Target, a bacterial DUF3052 domain-containing protein: MSAIFKKLNLKHESAVLVLNAPASFEPELAALAGPQILRRLDEANSPEFVLAFVTRLTEVEALSAQLLGRLEGDAKLWFAYPKQSSKRLSCDFHRDTGWQALAAAGFESVRMVAIDEDWSALRFRKSAYVKTAKA

Starting minibinder, 84 residues: SAEEIERRRLERMARDRELEDELNEIFDKYGATLAIIREKAENAEDYSAELAILKELKEMKAAIFAEFDELDRQDEADNRLLRQ

A model of the two together, with the target as the first chain:
Amino acid sequence: MSAIFKKLNLKHESAVLVLNAPASFEPELAALAGPQILRRLDEANSPEFVLAFVTRLTEVEALSAQLLGRLEGDAKLWFAYPKQSSKRLSCDFHRDTGWQALAAAGFESVRMVAIDEDWSALRFRKSAYVKTAKA
Amino acid sequence: SAEEIERRRLERMARDRELEDELNEIFDKYGATLAIIREKAENAEDYSAELAILKELKEMKAAIFAEFDELDRQDEADNRLLRQ
């Protein structure tokens, strides 16, 4: 399994929904064996693993409105955003506080990982599932 | 000098890794505190102390993101020197 998808906690999911992937990430997707790779929200009714790349607050808000109601159970949700150190990418929202739409929908940030020199990702979980903080 | 700039870049990369680890520790403590609040709420117990802990963790998170921003400003300053 790709090292980055191991860091993103991909385990048994038969499909991954990847939204707005930058060209720099396409080699990671090409190397990923096993799960079906879906690229559009309308291809997945109840996705179990989501990786969405965002650079604007409006994207966070739009995806939250369209996606969060479809997530059942403890689906794995990652939002990837530009690192503060990236010079090639801009981010128009504060990386600490820009996730209010997710908070309003009952999701909490639980983990951050570096994807590469330009992108970090935050994992969000429904508050009811935030109990593995003990492990 | 180019040597000094490279040394500073390596130091910032190391600090960036430390900040990632610190942030994930904060997320772990936040989740653990939320779990305690849920249990106390189910048992009709007071969780005011836990709410104060969440507030403190939020402040610590903001400080970590501010430090990430400072590393970015230092990177930009060094990049400008390299263009001279």

The site centred on the target's strand residues Glu108 to Ala114, together with loops around Gln84 and Arg95. The binder's first helix lay along the strand, while its second mainly faced the loops. All structures and binding changes here were computed from predicted interfaces, not measured. Each mutant was compared with its parent, the best design up to that point.

Judged against the parent, lysine in place of Phe65 conferred diminished predicted binding. This second-helix ring had rested against the target's Arg95 and Asp96, and the mutant could not be placed reliably. Lysine might in principle pair with Asp96, but losing the flat ring and adding a positive charge near Arg95 probably mattered more.

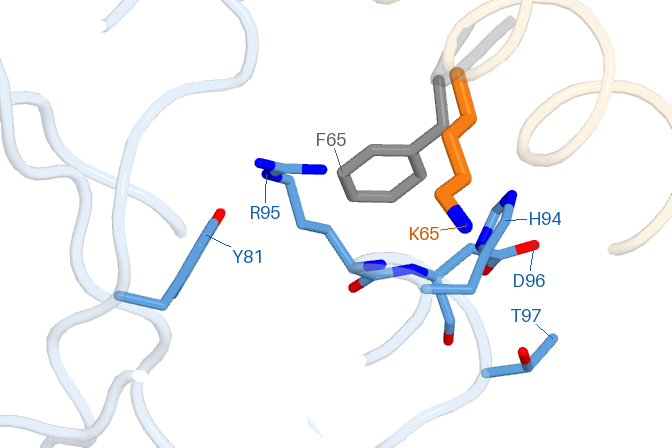
Lysine (orange) in place of Phe65 (gray), with target residues including Arg95 and Asp96 in blue. Here and below, any dashes link polar atoms that lie close in one sampled model; the text counts only contacts that most of the models share.

Histidine in place of Lys61 appeared highly detrimental to modelled binding. The lysine had reached from the second helix to form a salt bridge with the target's Asp96. No dependable complex emerged with histidine, which is shorter and mostly neutral, and so presumably could not keep that pairing.

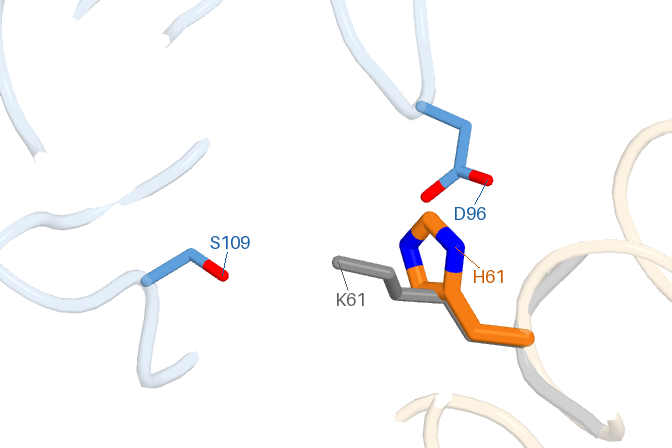
Histidine in place of Lys61, with the target's Asp96 and Ser109.

Weaker binding was computed for serine in place of Asn24. This first-helix asparagine had touched the target's Arg111 and hydrogen-bonded to the backbone of Met112. The mutant's position was uncertain, but serine was probably too short to reach the strand.

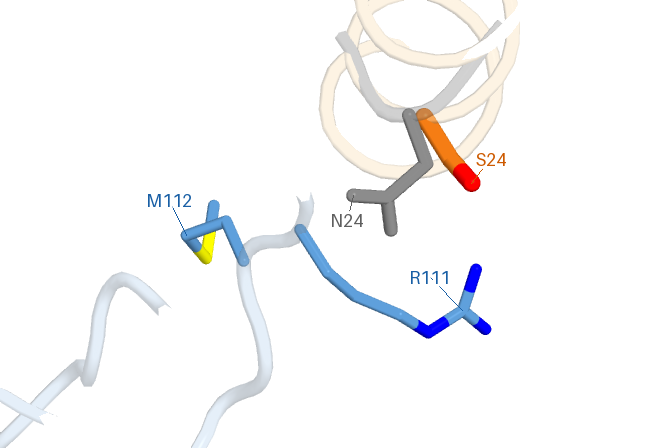
Serine in place of Asn24, with the target's Arg111 and Met112.

Relative to the parent, arginine in place of Asp69 improved predicted binding. The second-helix aspartate had only grazed the target's Gln84 and Arg95, whereas arginine lay against His94 and formed a salt bridge with Asp96, a plausible source of the gain. The binder also shifted: its Asp16 paired with target Arg95, and its Glu20 gained packing and a backbone hydrogen bond with target Val113. Binder residues Phe27, Leu34 and Lys61 stopped packing against target Leu122, Glu108 and Asp96, respectively. This mutant became the parent.

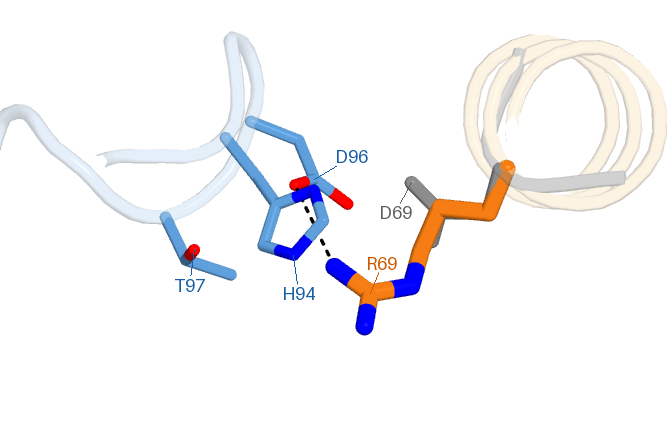
Arginine in place of Asp69, with the target's His94, Asp96 and Thr97.

Aspartate in place of Glu20 looked severely damaging to predicted binding. From the first helix, glutamate had lain against the target's Met112 and Val113 and hydrogen-bonded to the backbone of Val113 and Ala114. Aspartate kept the charge yet gave no convincing complex, suggesting that the extra methylene's reach mattered.

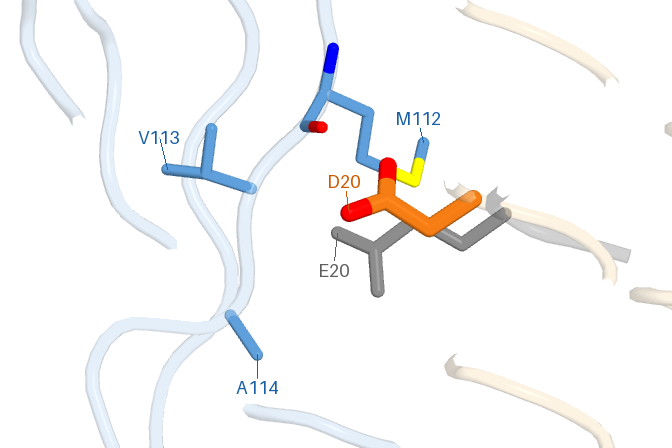
Aspartate in place of Glu20, with the target's Met112, Val113 and Ala114.

For valine in place of Phe68, computed binding was much weaker. The second-helix phenylalanine had contacted both Arg95 and Met112 of the target, spanning loop and strand. The mutant had no well-defined placement, and a small branched side chain likely left that space unfilled.

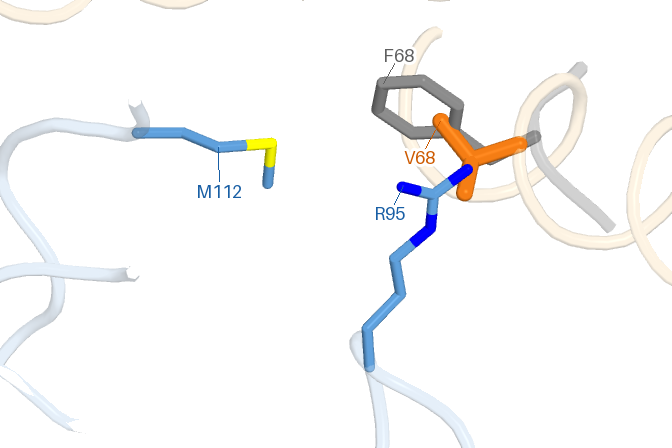
Valine in place of Phe68, with the target's Arg95 and Met112.

Compared with the parent, proline in place of Arg38 conferred essentially no change in predicted binding. In this parent, the first-helix arginine only brushed the target's Lys131, and proline made no lasting contact. Proline usually disturbs helices, but there was apparently little interface to lose here. The mutation was not kept.

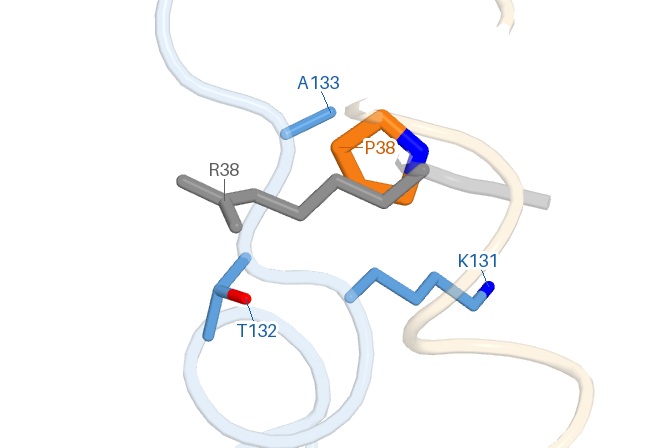
Proline in place of Arg38, with the target's Lys131, Thr132 and Ala133.

Threonine in place of Asp72 appeared strongly detrimental to modelled binding. This second-helix aspartate had sat against the target's Gln84 and formed a salt bridge with Arg95. Threonine left the complex poorly defined, plausibly because it removed the charge, though its branching also suits helices poorly.

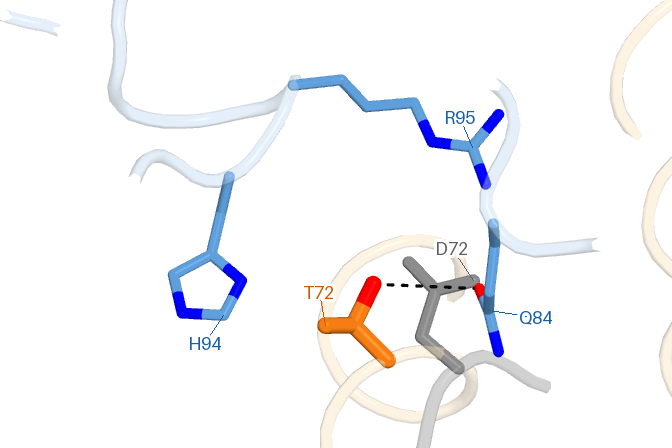
Threonine in place of Asp72, with the target's Gln84, His94 and Arg95.

Serine in place of Asn24, now in the Arg69 parent, was computed to bind much more weakly. Asparagine had still been touching the target's Arg111 and bonding to the Met112 backbone, and serine again yielded no trustworthy arrangement. The added salt bridges seemingly could not substitute for that attachment to the strand.

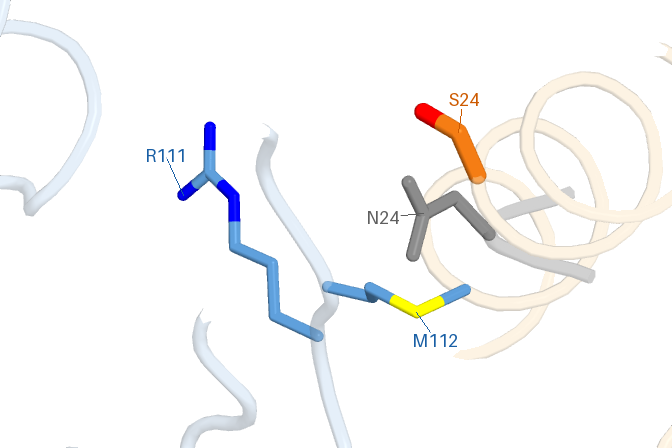
Serine in place of Asn24 in the Arg69 parent, with the target's Arg111 and Met112.

Against the parent, threonine in place of Arg69 greatly diminished predicted binding. The mutant could not be positioned with confidence. Short, neutral threonine presumably reproduced neither arginine's packing against the target's His94 nor its salt bridge with Asp96.

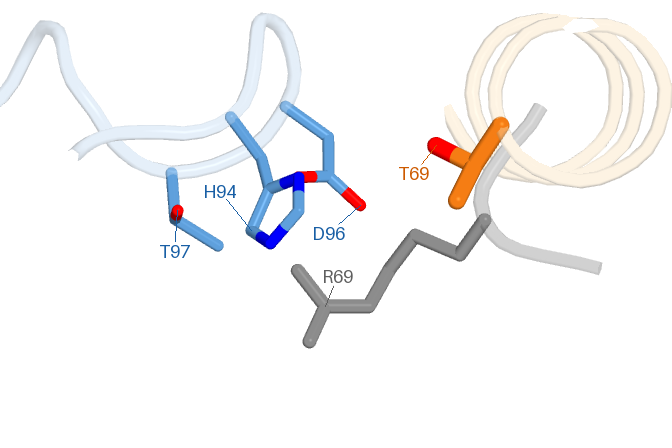
Threonine in place of Arg69, with the target's His94, Asp96 and Thr97.

Methionine in place of Phe27 looked very harmful to modelled binding. The first-helix ring had covered the target's Ser109, Val110 and Arg111, while methionine touched only Val110. The binder shifted, and its Lys61 gained a hydrogen bond to the backbone of target Ser109. A flexible hydrophobic chain was apparently a poor replacement for a broad aromatic face.

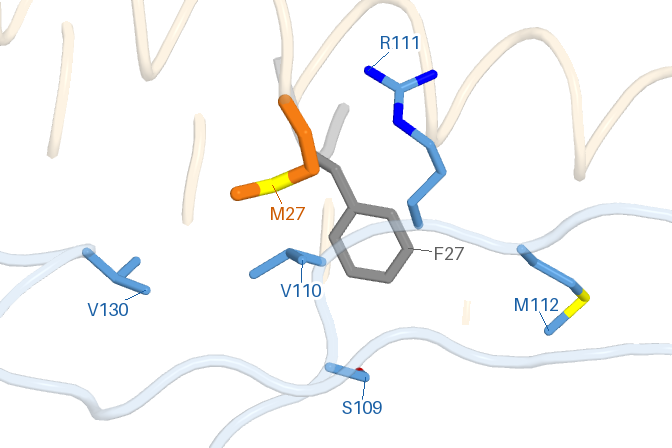
Methionine in place of Phe27, with target residues including Ser109, Val110 and Arg111.

Much weaker binding was computed for asparagine in place of Asp72. Asparagine is nearly the same shape as aspartate but cannot form a salt bridge with the target's Arg95, and no reliable complex was found. Together with the threonine mutant, this pointed to negative charge as the important property.

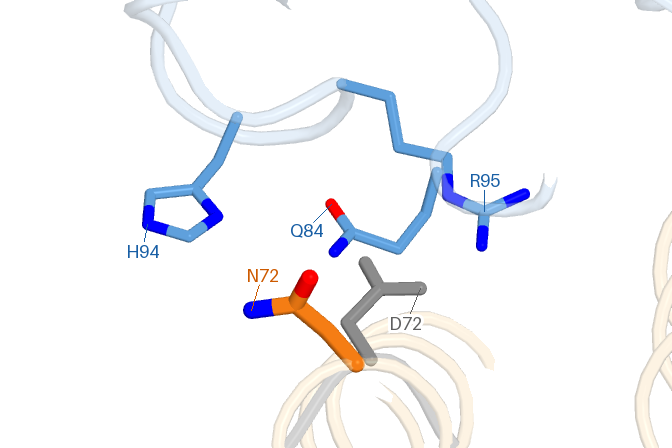
Asparagine in place of Asp72, with the target's Gln84, His94 and Arg95.

Judged against the parent, valine in place of Phe65 sharply reduced predicted binding. Here the ring had contacted the target's Met112 as well as Arg95 and Asp96, and the mutant's placement was unresolved. Since both lysine and valine fared poorly, the position probably depended on the ring's size and shape.

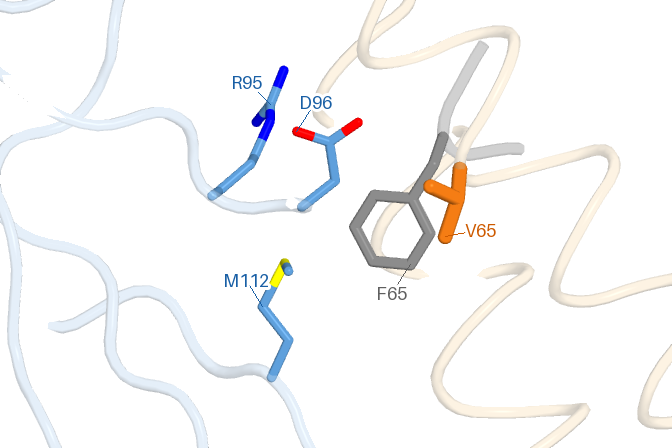
Valine in place of Phe65, with the target's Arg95, Asp96 and Met112.

Histidine in place of Arg69 appeared detrimental to modelled binding. Histidine nestled against the target's His94 and Asp96 but offered Asp96 a hydrogen bond instead of a salt bridge. The binder moved, bringing its Tyr47 against target Lys134 and Ala135 and pairing its Lys58 with target Glu108. Meanwhile, its Glu20 lost packing with target Val113 and the backbone bonds to Val113 and Ala114. Keeping a partial hold on the loop may explain why histidine cost less than threonine.

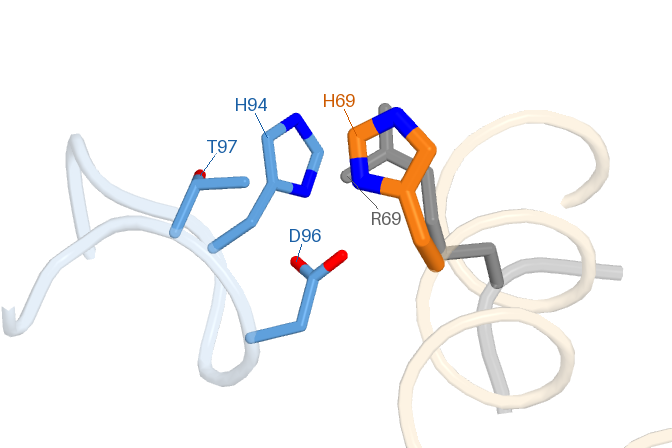
Histidine in place of Arg69, with the target's His94, Asp96 and Thr97.

With glutamate in place of Phe68, computed binding was far weaker. The ring's neighbours on the target had been Arg95, which might welcome an acid, and Met112, which would not. No credible complex formed, and as with valine, the loss of a large nonpolar surface was the likely cause.

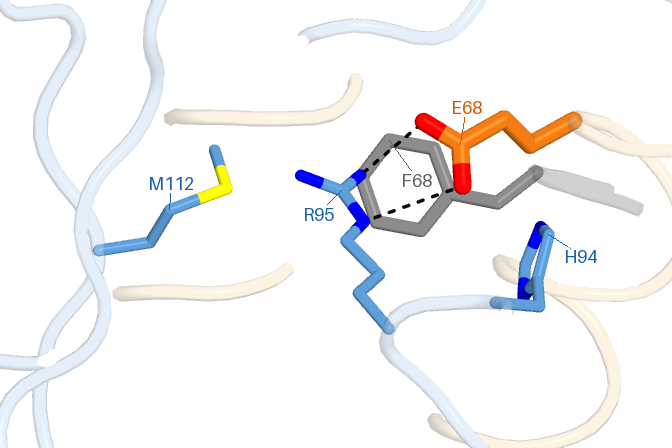
Glutamate in place of Phe68, with the target's His94, Arg95 and Met112.

Relative to the parent, lysine in place of Asn79 conferred greatly improved predicted binding. The asparagine, late in the second helix, had made no stable contact, whereas lysine hydrogen-bonded to the backbone of the target's Gln84 and Ser86. Its length and amino group probably suited the loop's carbonyl oxygens. Nearby, binder Asp75 settled against target Ser85, and binder Glu76 hydrogen-bonded to target Gln84. The binder's Glu20 lost its backbone bonds to target Val113 and Ala114, so these were apparently dispensable in this setting. This mutant became the parent, retaining Arg69.

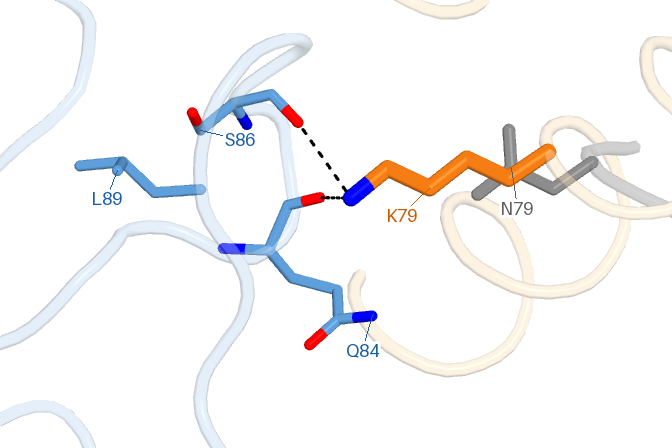
Lysine in place of Asn79, with the target's Gln84, Ser86 and Leu89.

Arginine in place of Tyr30 appeared beneficial to modelled binding. The first-helix tyrosine had made only glancing contact with the target's Glu108 and Val130. Arginine formed a salt bridge with Glu108, the likely explanation, since contacts elsewhere were unchanged. The mutation was carried forward with Arg69 and Lys79.

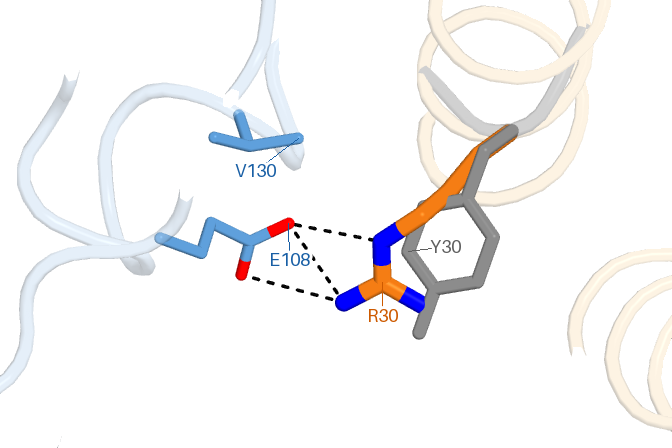
Arginine in place of Tyr30, with the target's Glu108 and Val130.

Practically unaltered binding was computed for asparagine in place of Arg17. This first-helix arginine had sat near the target's Lys83, another positive charge. Asparagine made no persistent contact, and the binder's Glu20 regained its bond to the backbone of target Ala114. Both changes looked favourable, so the contacts did not explain the flat result. The parent was retained.

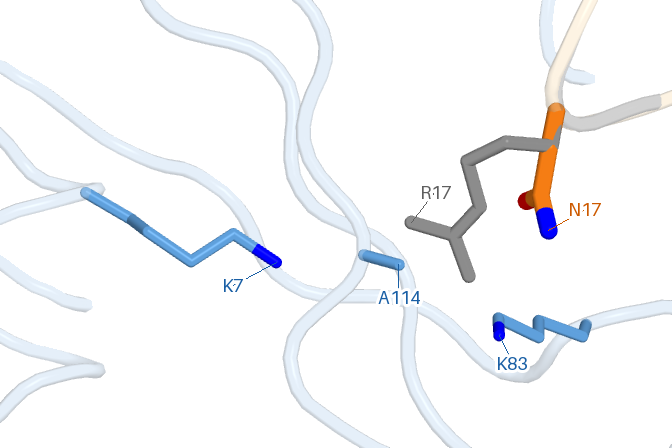
Asparagine in place of Arg17, with the target's Lys7, Lys83 and Ala114.

Compared with the parent, lysine in place of Met60 conferred no appreciable change in predicted binding. Neither side chain engaged the target consistently from this second-helix position, which probably explained the indifference. Methionine stayed.

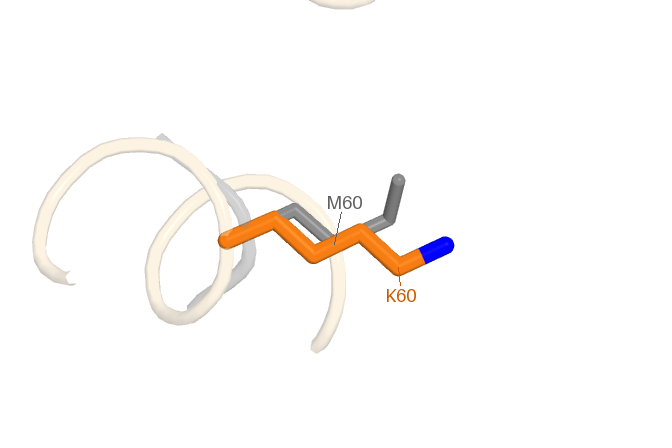
Lysine in place of Met60, with no target residue close enough to be drawn.

The best design overall carried arginine in place of Tyr30, arginine in place of Asp69 and lysine in place of Asn79. Its interface was modelled with confidence, and it was predicted to bind far better than the start.

Its sequence: SAEEIERRRLERMARDRELEDELNEIFDKRGATLAIIREKAENAEDYSAELAILKELKEMKAAIFAEFRELDRQDEADKRLLRQ

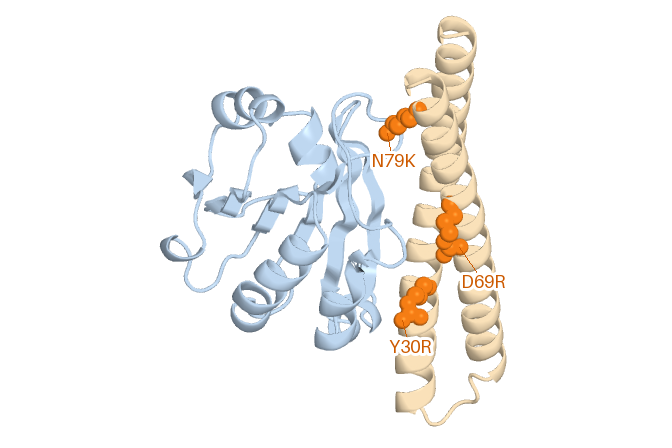
The whole final complex, with the target pale blue, the binder pale orange, and the binder's Arg30, Arg69 and Lys79 as orange spheres.

Against this target, the predictions favoured an aromatic core: binder Phe27 over target Ser109 to Arg111, and binder Phe65 and Phe68 against target Arg95 and Met112. Along the strand, they favoured polar side chains with enough reach, with binder Asn24 bonding to the backbone of target Met112 and binder Glu20 lying against target Met112 and Val113.

Around that core, they preferred matched charges: binder Asp72 for target Arg95, binder Arg69 for target Asp96, and binder Arg30 for target Glu108. The binder's Lys61 mattered in the starting design, although its salt bridge was absent from the final interface. A long hydrogen-bond donor, binder Lys79, suited the target backbone at Gln84 and Ser86 and brought the largest predicted gain.

The changes to avoid, according to the predictions, were replacing the core rings with smaller, flexible or charged side chains, shortening binder residues 20 or 24, and neutralising 61, 69 or 72. The mutations tried at binder positions 17, 38 and 60, which had little hold on the target in their parents, made little difference.